# Minibinder design against a Bacillota Fe-S oxidoreductase

The target is an Fe-S oxidoreductase from Bacillota, possibly a single domain of it.

Target sequence: MSTHKTTNIVDTMLTPKDYQYLYHLTAGPTPLQKNCGVLCGSVCCQPGENNDLGIYLFPGEEVMFTRRESWLIWEAQDPAEQLFPASWPNPVYFVRCTRSCPREKRPLACRFFPLAPHLQQNGDLLIIYETLDLPYSCPLITQNLPLQKTFIQTVATAWQVMLKDSRIRDFVEEESRYHEARGIPLRVLKTEP

Starting binder: MFIWFKDSKEVKKQLKSFLKKGDLTPEDIKKFARKDRRVVYRFLLKTKDEKFKEYLLNQLFKI

Predicted starting complex, target first:
């Protein structure tokens, strides 16, 4: 059985210029007009009680960092061991914050939070609230606070660019099929036909 | 979102052992799914034994 049936998909990878564009695009819009870290003490910017809270950079995103940033701890990991799609490069970079990061050097995953993508089977992109079971409470999610429309639109626009990368698309496809397999009712904020 | 938890690390470690040795039973996999269902799903996607994969996907998910 063929695991891939499309014949005209152009495989592309995000370039350093693509990441520069994404960082520029996402620099201003924030989930709330005020700093949401005030609500929870910036819990998502902390390493967690066991120094096990952090994020993975997207493939190639490490180009946006010098690796000498004093607030970041870097760990290179094998993508196969971490169950990333086979298309992902070795290594993947797991980064943990020792303190709040300057916004201009904030990784994209943190800029998108608490929003996540979901690809429907027909190819439509949904922007949803994050479905992960987090080890902390995020007021943006738990209190249903009204997010800025510019933030939601920016995240949607950014994901259209992100999904041009076949490796990132592979990951989002696997997550989307997982959402369906679990029967998770999705909390949708925006649909991109 | 790519958050990493300590419990997920232990589940991944034990699943990695299965990929190399075949030591884990379906009951072990079900126990791990209670700790981190997402990690177990991703593990099953990479499983080459189609009967094992299909059985567990049917048991643990709406597939």
């Amino acid at each position: 059985m063929s695991t891939h049936k499309t014949t005209n998909i152009v495989d592309t990878m995000l370039t350093p210029k693509d990441y520069q564009y994404l960082y520029h695009l996402t620099a201003g819009p924030t989930p709330l007009q005020k700093n949401c870290g005030v609500l929870c003490g910036s819990v998502c910017c902390q390493p967690g009680e066991n120094n096990d809270l952090g994020i993975y950079l997207f493939p190639g995103e490490e180009v946006m960092f010098t690796r000498r940033e004093s607030w970041l701890i870097w760990e290179a990991q094998d993508p196969a061991e971490q169950l990333f799609p086979a298309s992902w490069p070795n290594p993947v970079y797991f980064v943990r914050c020792t303190r709040s990061c300057p916004r201009e050097k904030r990784p994209l995953a943190c800029r998108f939070f608490p929003l996540a993508p979901h690809l429907q089977q027909n190819g439509d992109l949904l922007i949803i609230y994050e479905t992960l079971d987090l080890p902390y409470s995020c007021p943006l999610i738990t209190q249903n606070l009204p997010l800025q429309k510019t933030f939601i639109q920016t995240v949607a626009t950014a994901w259209q660019v992100m999904l041009k990368d076949s490796r990132i698309r592979d990951f989002v496809e696997e997550e989307s099929r997982y959402h369906e397999a679990r029967g998770i009712p999705l909390r949708v904020l925006k649909t991109e036909p | 979102m790519f958050i990493w938890f300590k419990d997920s690390k232990e589940v991944k470690k034990q699943l990695k052992s299965f990929l190399k040795k075949g030591d884990l039973t379906p009951e072990d996999i079900k126990k791990f799914a209670r700790k981190d269902r997402r990690v177990v799903y991703r593990f099953l996607l990479k499983t080459k034994d189609e009967k094992f994969k299909e059985y567990l996907l049917n048991q643990l998910f709406k597939i």

All structures and binding effects described here are computed, and none is measured.

Round 1. R37A, in the binder's third helix, makes predicted binding stronger. Arg37 lies against target Arg182, putting like charges close together. Ala37 still touches Arg182 and also meets target Tyr178, so relief of charge repulsion is the likely benefit. This variant becomes the current lead.

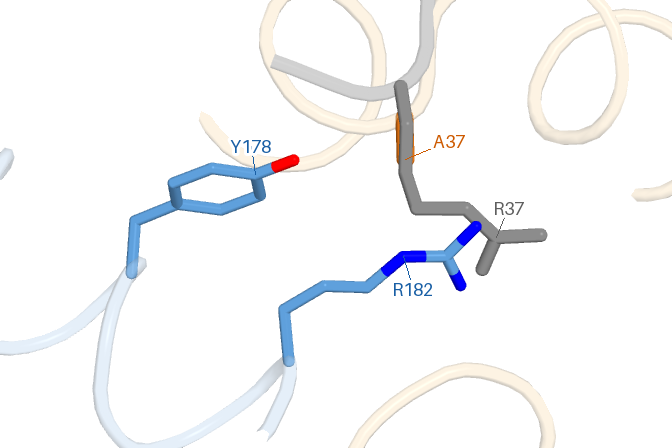
R37A with target Tyr178 and Arg182, showing the old side chain in gray, the new one in orange and target residues in blue. In every panel, a dashed line is a polar contact in that particular model; the text counts only contacts that most of the models share.

Round 2. With F2S in the N-terminal loop and Y41F in the third helix, computed binding goes down. Phe2 nestles among target Phe58, Trp88 and Phe171 and forms a backbone hydrogen bond with Tyr56, whereas Ser2 only grazes other residues. Phe41 keeps the contact with target Tyr178 and adds Arg177 and Ala181. Losing the aromatic cluster seems the likelier cost, although neither mutation is tested alone.

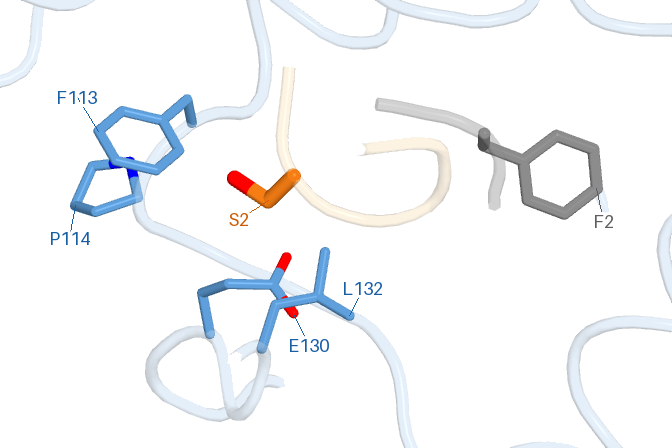
F2S near target Phe113, Pro114, Glu130 and Leu132, with the old binder laid onto the new pose.

Round 3. W4H in the N-terminal loop and K31E in the second helix leave predicted binding about the same. Trp4's backbone hydrogen bond to target Gly54 gives way to His4 contacts with Tyr56 and Phe94, perhaps an even trade. Position 31 has no lasting contact with either charge. The current lead stays.

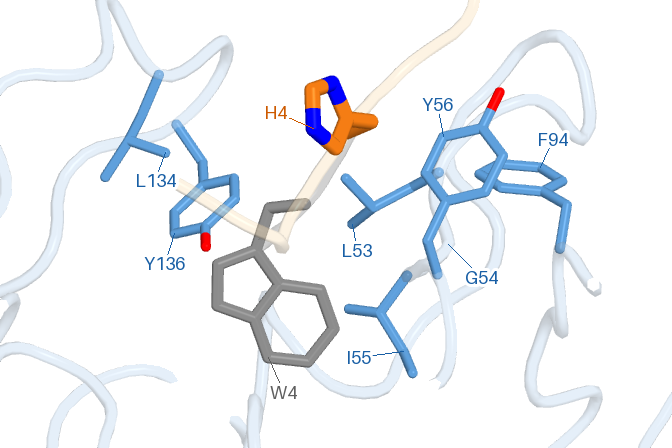
W4H with nearby target residues, including Gly54, Tyr56 and Phe94.

Round 4. The combination of F2S, R38K and Y41F is expected to reduce affinity. Ser2 again gives up the aromatic cluster, and Phe41 again reaches target Arg177 and Ala181. In the third helix, Lys38 keeps the salt bridge to target Glu175 but loses arginine's hydrogen bond to Thr131 and its contact with Leu132. The binder also shifts on the target, making the cost hard to apportion.

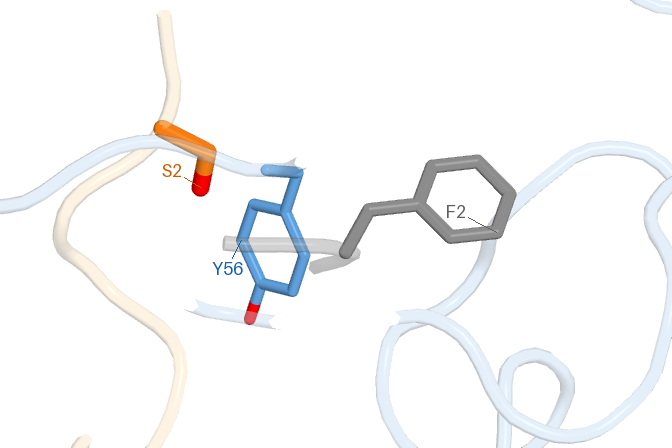
F2S beside target Tyr56, with the old binder laid onto the new pose.

Round 5. When R38K is made alone, the modelled interaction gets weaker. Lys38 still pairs with target Glu175 and rests against Tyr178, but the links to Thr131 and Leu132 disappear. Positive charge is apparently not enough here. Arginine's broad guanidinium group can donate hydrogen bonds in several directions, which probably lets it join both parts of the site.

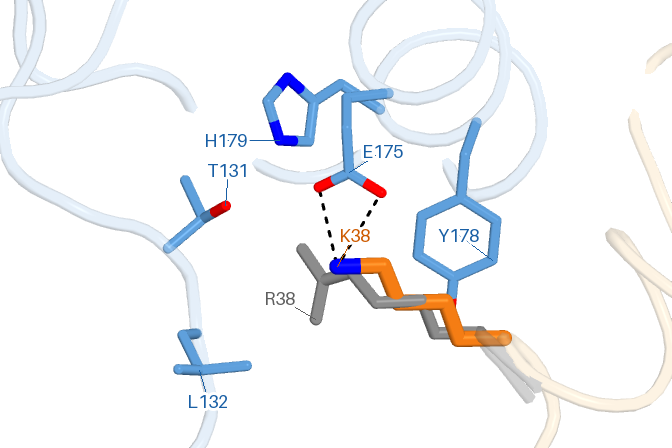
R38K with target Thr131, Leu132, Glu175, Tyr178 and His179.

Round 6. L60F, in the binder's fourth helix, is predicted to destabilize the complex. Leu60 only brushes target Arg182, while Phe60 lies against Tyr178, Ala181 and Arg182. However, binder Phe2 loses its hold on target Tyr56 and Trp88, and binder Ile3 leaves Phe113. The larger ring may gain local contact at the expense of the N-terminal loop's fit.

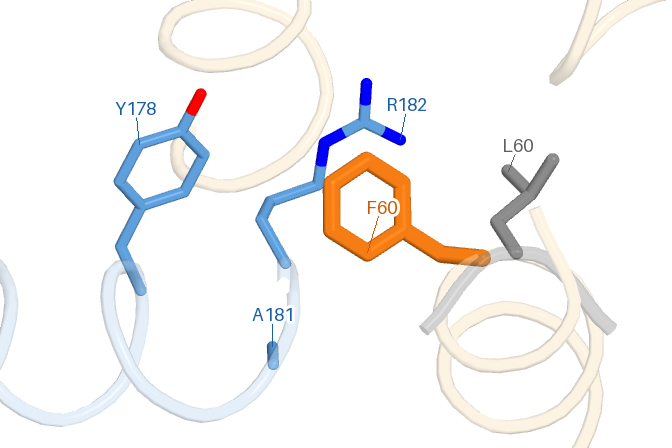
L60F with target Tyr178, Ala181 and Arg182.

Round 7. K16M in the first helix together with R38G makes predicted binding far weaker. The variant cannot be placed reliably on the target, so its contacts are unknown. Methionine cannot reproduce Lys16's salt bridge to target Glu81, and glycine removes all of Arg38's side-chain interactions and may loosen the helix. Round 5 makes position 38 a likely contributor.

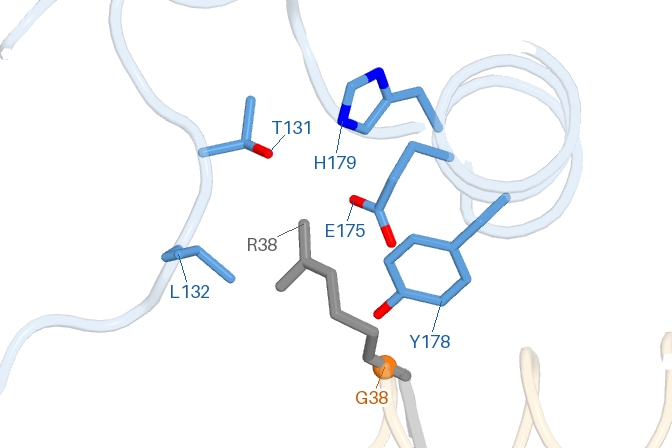
R38G with target Thr131, Leu132, Glu175, Tyr178 and His179, the variant laid onto the earlier design's pose.

Round 8. Combining F2S, Y41F and R42S sends computed binding sharply down, leaving the binding mode uncertain. In the current lead, Arg42 of the third helix lies along target Leu83 and Phe171 and forms a salt bridge with Glu175. Serine has neither that reach nor that charge. The other two mutations cost less in round 2, which suggests that losing Arg42 adds substantial damage.

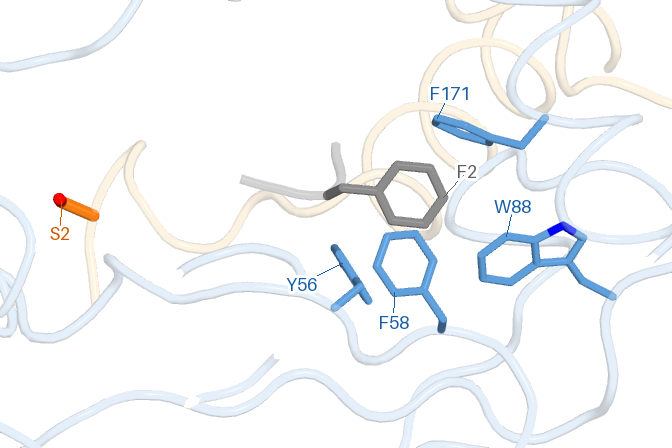
F2S with target Tyr56, Phe58, Trp88 and Phe171, the variant laid onto the earlier design's pose.

Round 9. W4H paired with Q59A, in the fourth helix, is expected to enhance affinity. His4 keeps the backbone hydrogen bond to target Gly54, adds one to the backbone of Cys44, and touches Cys44 and Tyr136. Binder Tyr41 also gains a hydrogen bond to the backbone of target Glu174. Position 59 has no stable contact before or after, though alanine may favor the helix. W4H brings no gain with its other partner in round 3, so histidine cannot take sole credit. Both mutations enter the current lead.

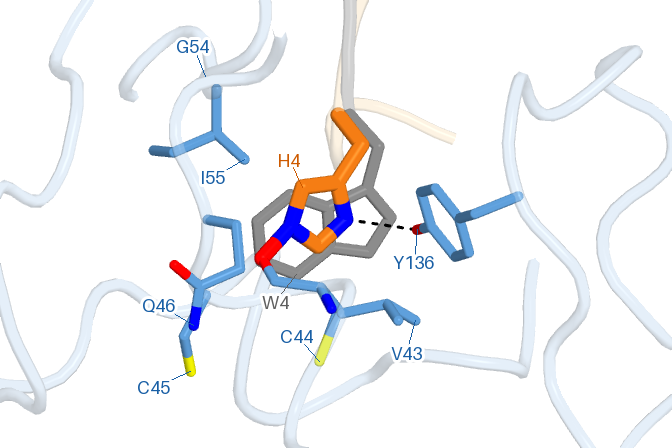
W4H with nearby target residues, including Cys44, Gly54 and Tyr136.

Round 10. R42M is predicted to destabilize the complex severely, and no dependable arrangement emerges. Arg42 here contacts target Leu83 and Phe171 and forms salt bridges with Glu174 and Glu175. Methionine offers a long nonpolar chain but no charge, so the guanidinium group appears to be what is missing, consistent with round 8.

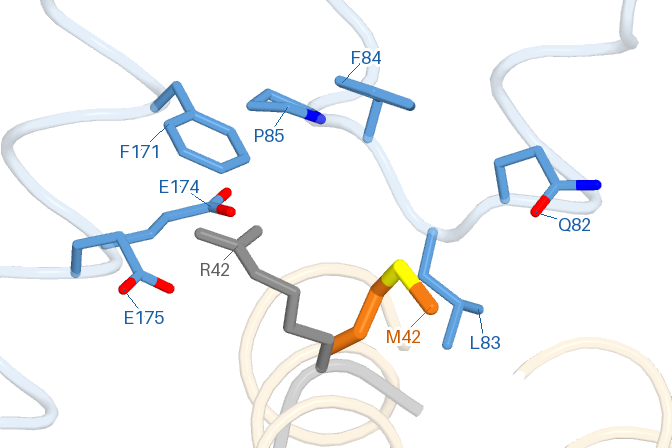
R42M with target residues including Leu83, Phe171, Glu174 and Glu175, the variant laid onto the earlier design's pose.

Round 11. After F5Q, in the N-terminal loop, the modelled interaction is essentially unchanged. Phe5 rests on target Tyr56. Gln5 instead hydrogen-bonds to Tyr56 and Gln77, pairs its backbone with that of Asp52, and touches Phe94. These polar contacts may simply offset the lost ring, and the mutation is not kept.

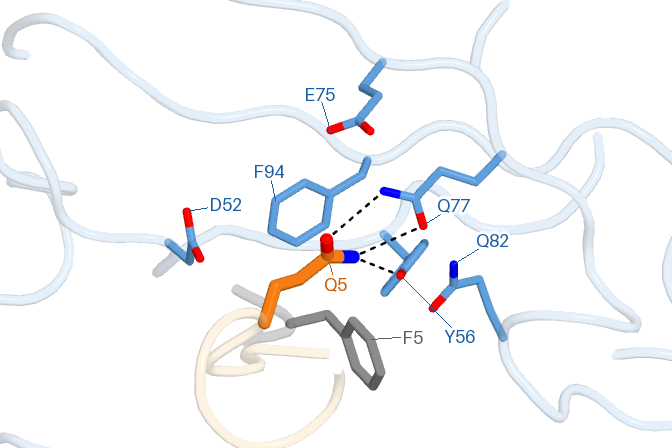
F5Q with target residues including Asp52, Tyr56, Gln77 and Phe94, the old binder laid onto the new pose.

Round 12. With Q14K in the first helix, plus R38K and R42S, predicted binding is much weaker and the binder's position is unresolved. Gln14 has no persistent target contact to lose. Arg38 and Arg42 both engage target Glu175, and each has already proved sensitive to replacement, so their joint loss is the likely explanation.

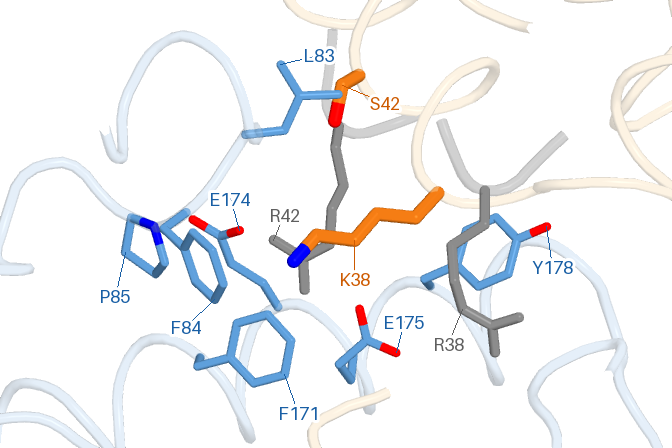
R38K and R42S with target residues including Leu83, Phe171, Glu174, Glu175 and Tyr178.

Round 13. F5Q and D7P in the N-terminal loop, with V39T in the third helix, make computed binding go up. Asp7 only skims target Gln82, whereas Pro7 sits against Gln82 and Leu83. Gln5 moves to target Leu132, and Thr39, like the valine, hardly meets Leu83. Binder Ile3 gains a backbone hydrogen bond with target Tyr56 and a contact with Phe58, while binder Met1 reaches Trp159. Proline may steady the loop in this arrangement, but this round does not separate the mutations. All three join the current lead.

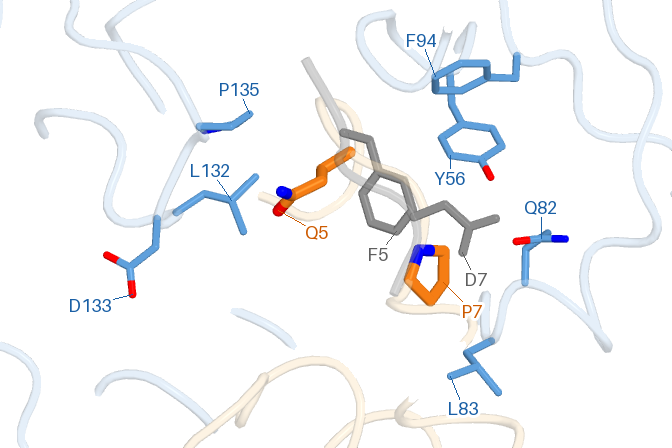
F5Q and D7P with target residues including Tyr56, Gln82, Leu83 and Leu132.

Round 14. P7M is expected to reduce affinity. Met7 holds no lasting target contact, so proline's fit against Gln82 and Leu83 is gone. Further along the loop, binder Met1 loses target Pro117 and Glu130, and binder Phe2 loses Phe171. This supports the inference that proline's constrained backbone helps position the N-terminus.

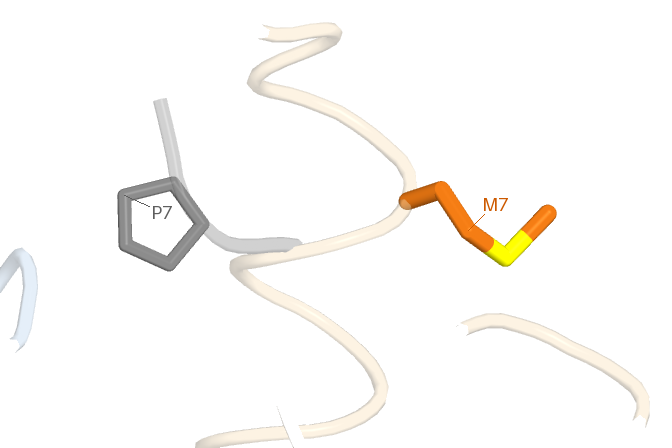
P7M with the old binder laid onto the new pose and no target residue close enough to draw.

Round 15. With F2S, R38K and the fourth-helix mutation F61K, the modelled interaction gets weaker. Ser2 trades contact with target Phe171 for hydrogen bonds to Glu175. Lys38 keeps its salt bridge but loses Thr131, Leu132 and His179. Lys61 still touches target Ala181 but no longer Arg182, whose charge may repel it. Any of these could contribute, and only R38K has been tested alone.

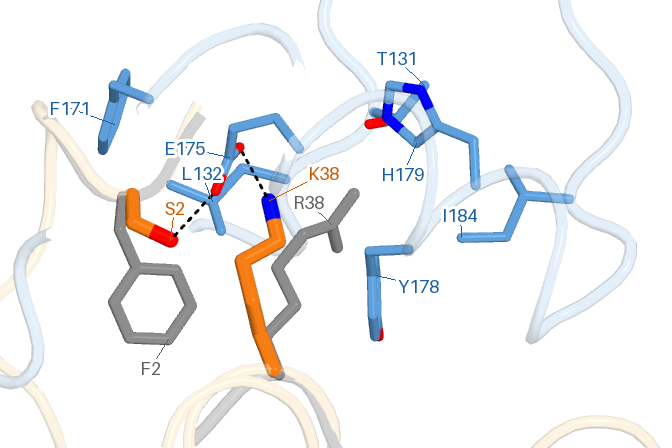
R38K and F2S with target residues including Thr131, Leu132, Phe171, Glu175 and His179.

The best design comes from round 13 and carries W4H, F5Q, D7P, R37A, V39T and Q59A. Its predicted binding is far stronger than that of the starting binder, and its interface is modelled with confidence.

Final binder: MFIHQKPSKEVKKQLKSFLKKGDLTPEDIKKFARKDARTVYRFLLKTKDEKFKEYLLNALFKI

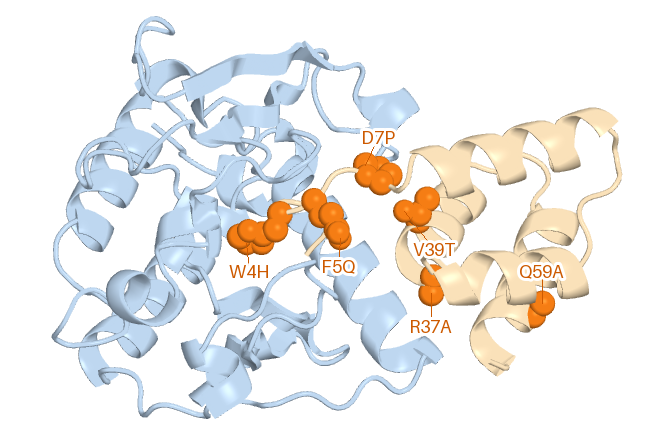
The whole final complex, with the target in pale blue, the binder in pale orange and side chains that differ from the start as orange spheres.

The predictions favor arginine at binder positions 38 and 42 most clearly. In the final model, Arg38 links target Thr131, Leu132, Glu175, Tyr178 and His179. Arg42 lies against target Leu83 and Phe171 and hydrogen-bonds to the Leu83 backbone, though its earlier salt bridges are absent. Lysine at 38 and methionine at 42 are both poor substitutes.

They also favor a hydrophobic N-terminus, with Met1, Phe2 and Ile3 covering the target patch formed by Tyr56, Phe58, Trp88, Trp159 and Phe171, and proline at position 7 beside target Gln82 and Leu83. Positions 4 and 5 tolerate polar side chains. Binder Lys12 and Lys16 complement target Glu81, and binder Tyr41 and Phe61 rest along the target helix from Glu174 to Arg182, although none of these four is tested alone.

Near target Arg182, the predictions favor a small neutral residue at position 37. They argue against positive charge there, a bulky ring at 60, flexible methionine at 7 and, less directly, serine at 2.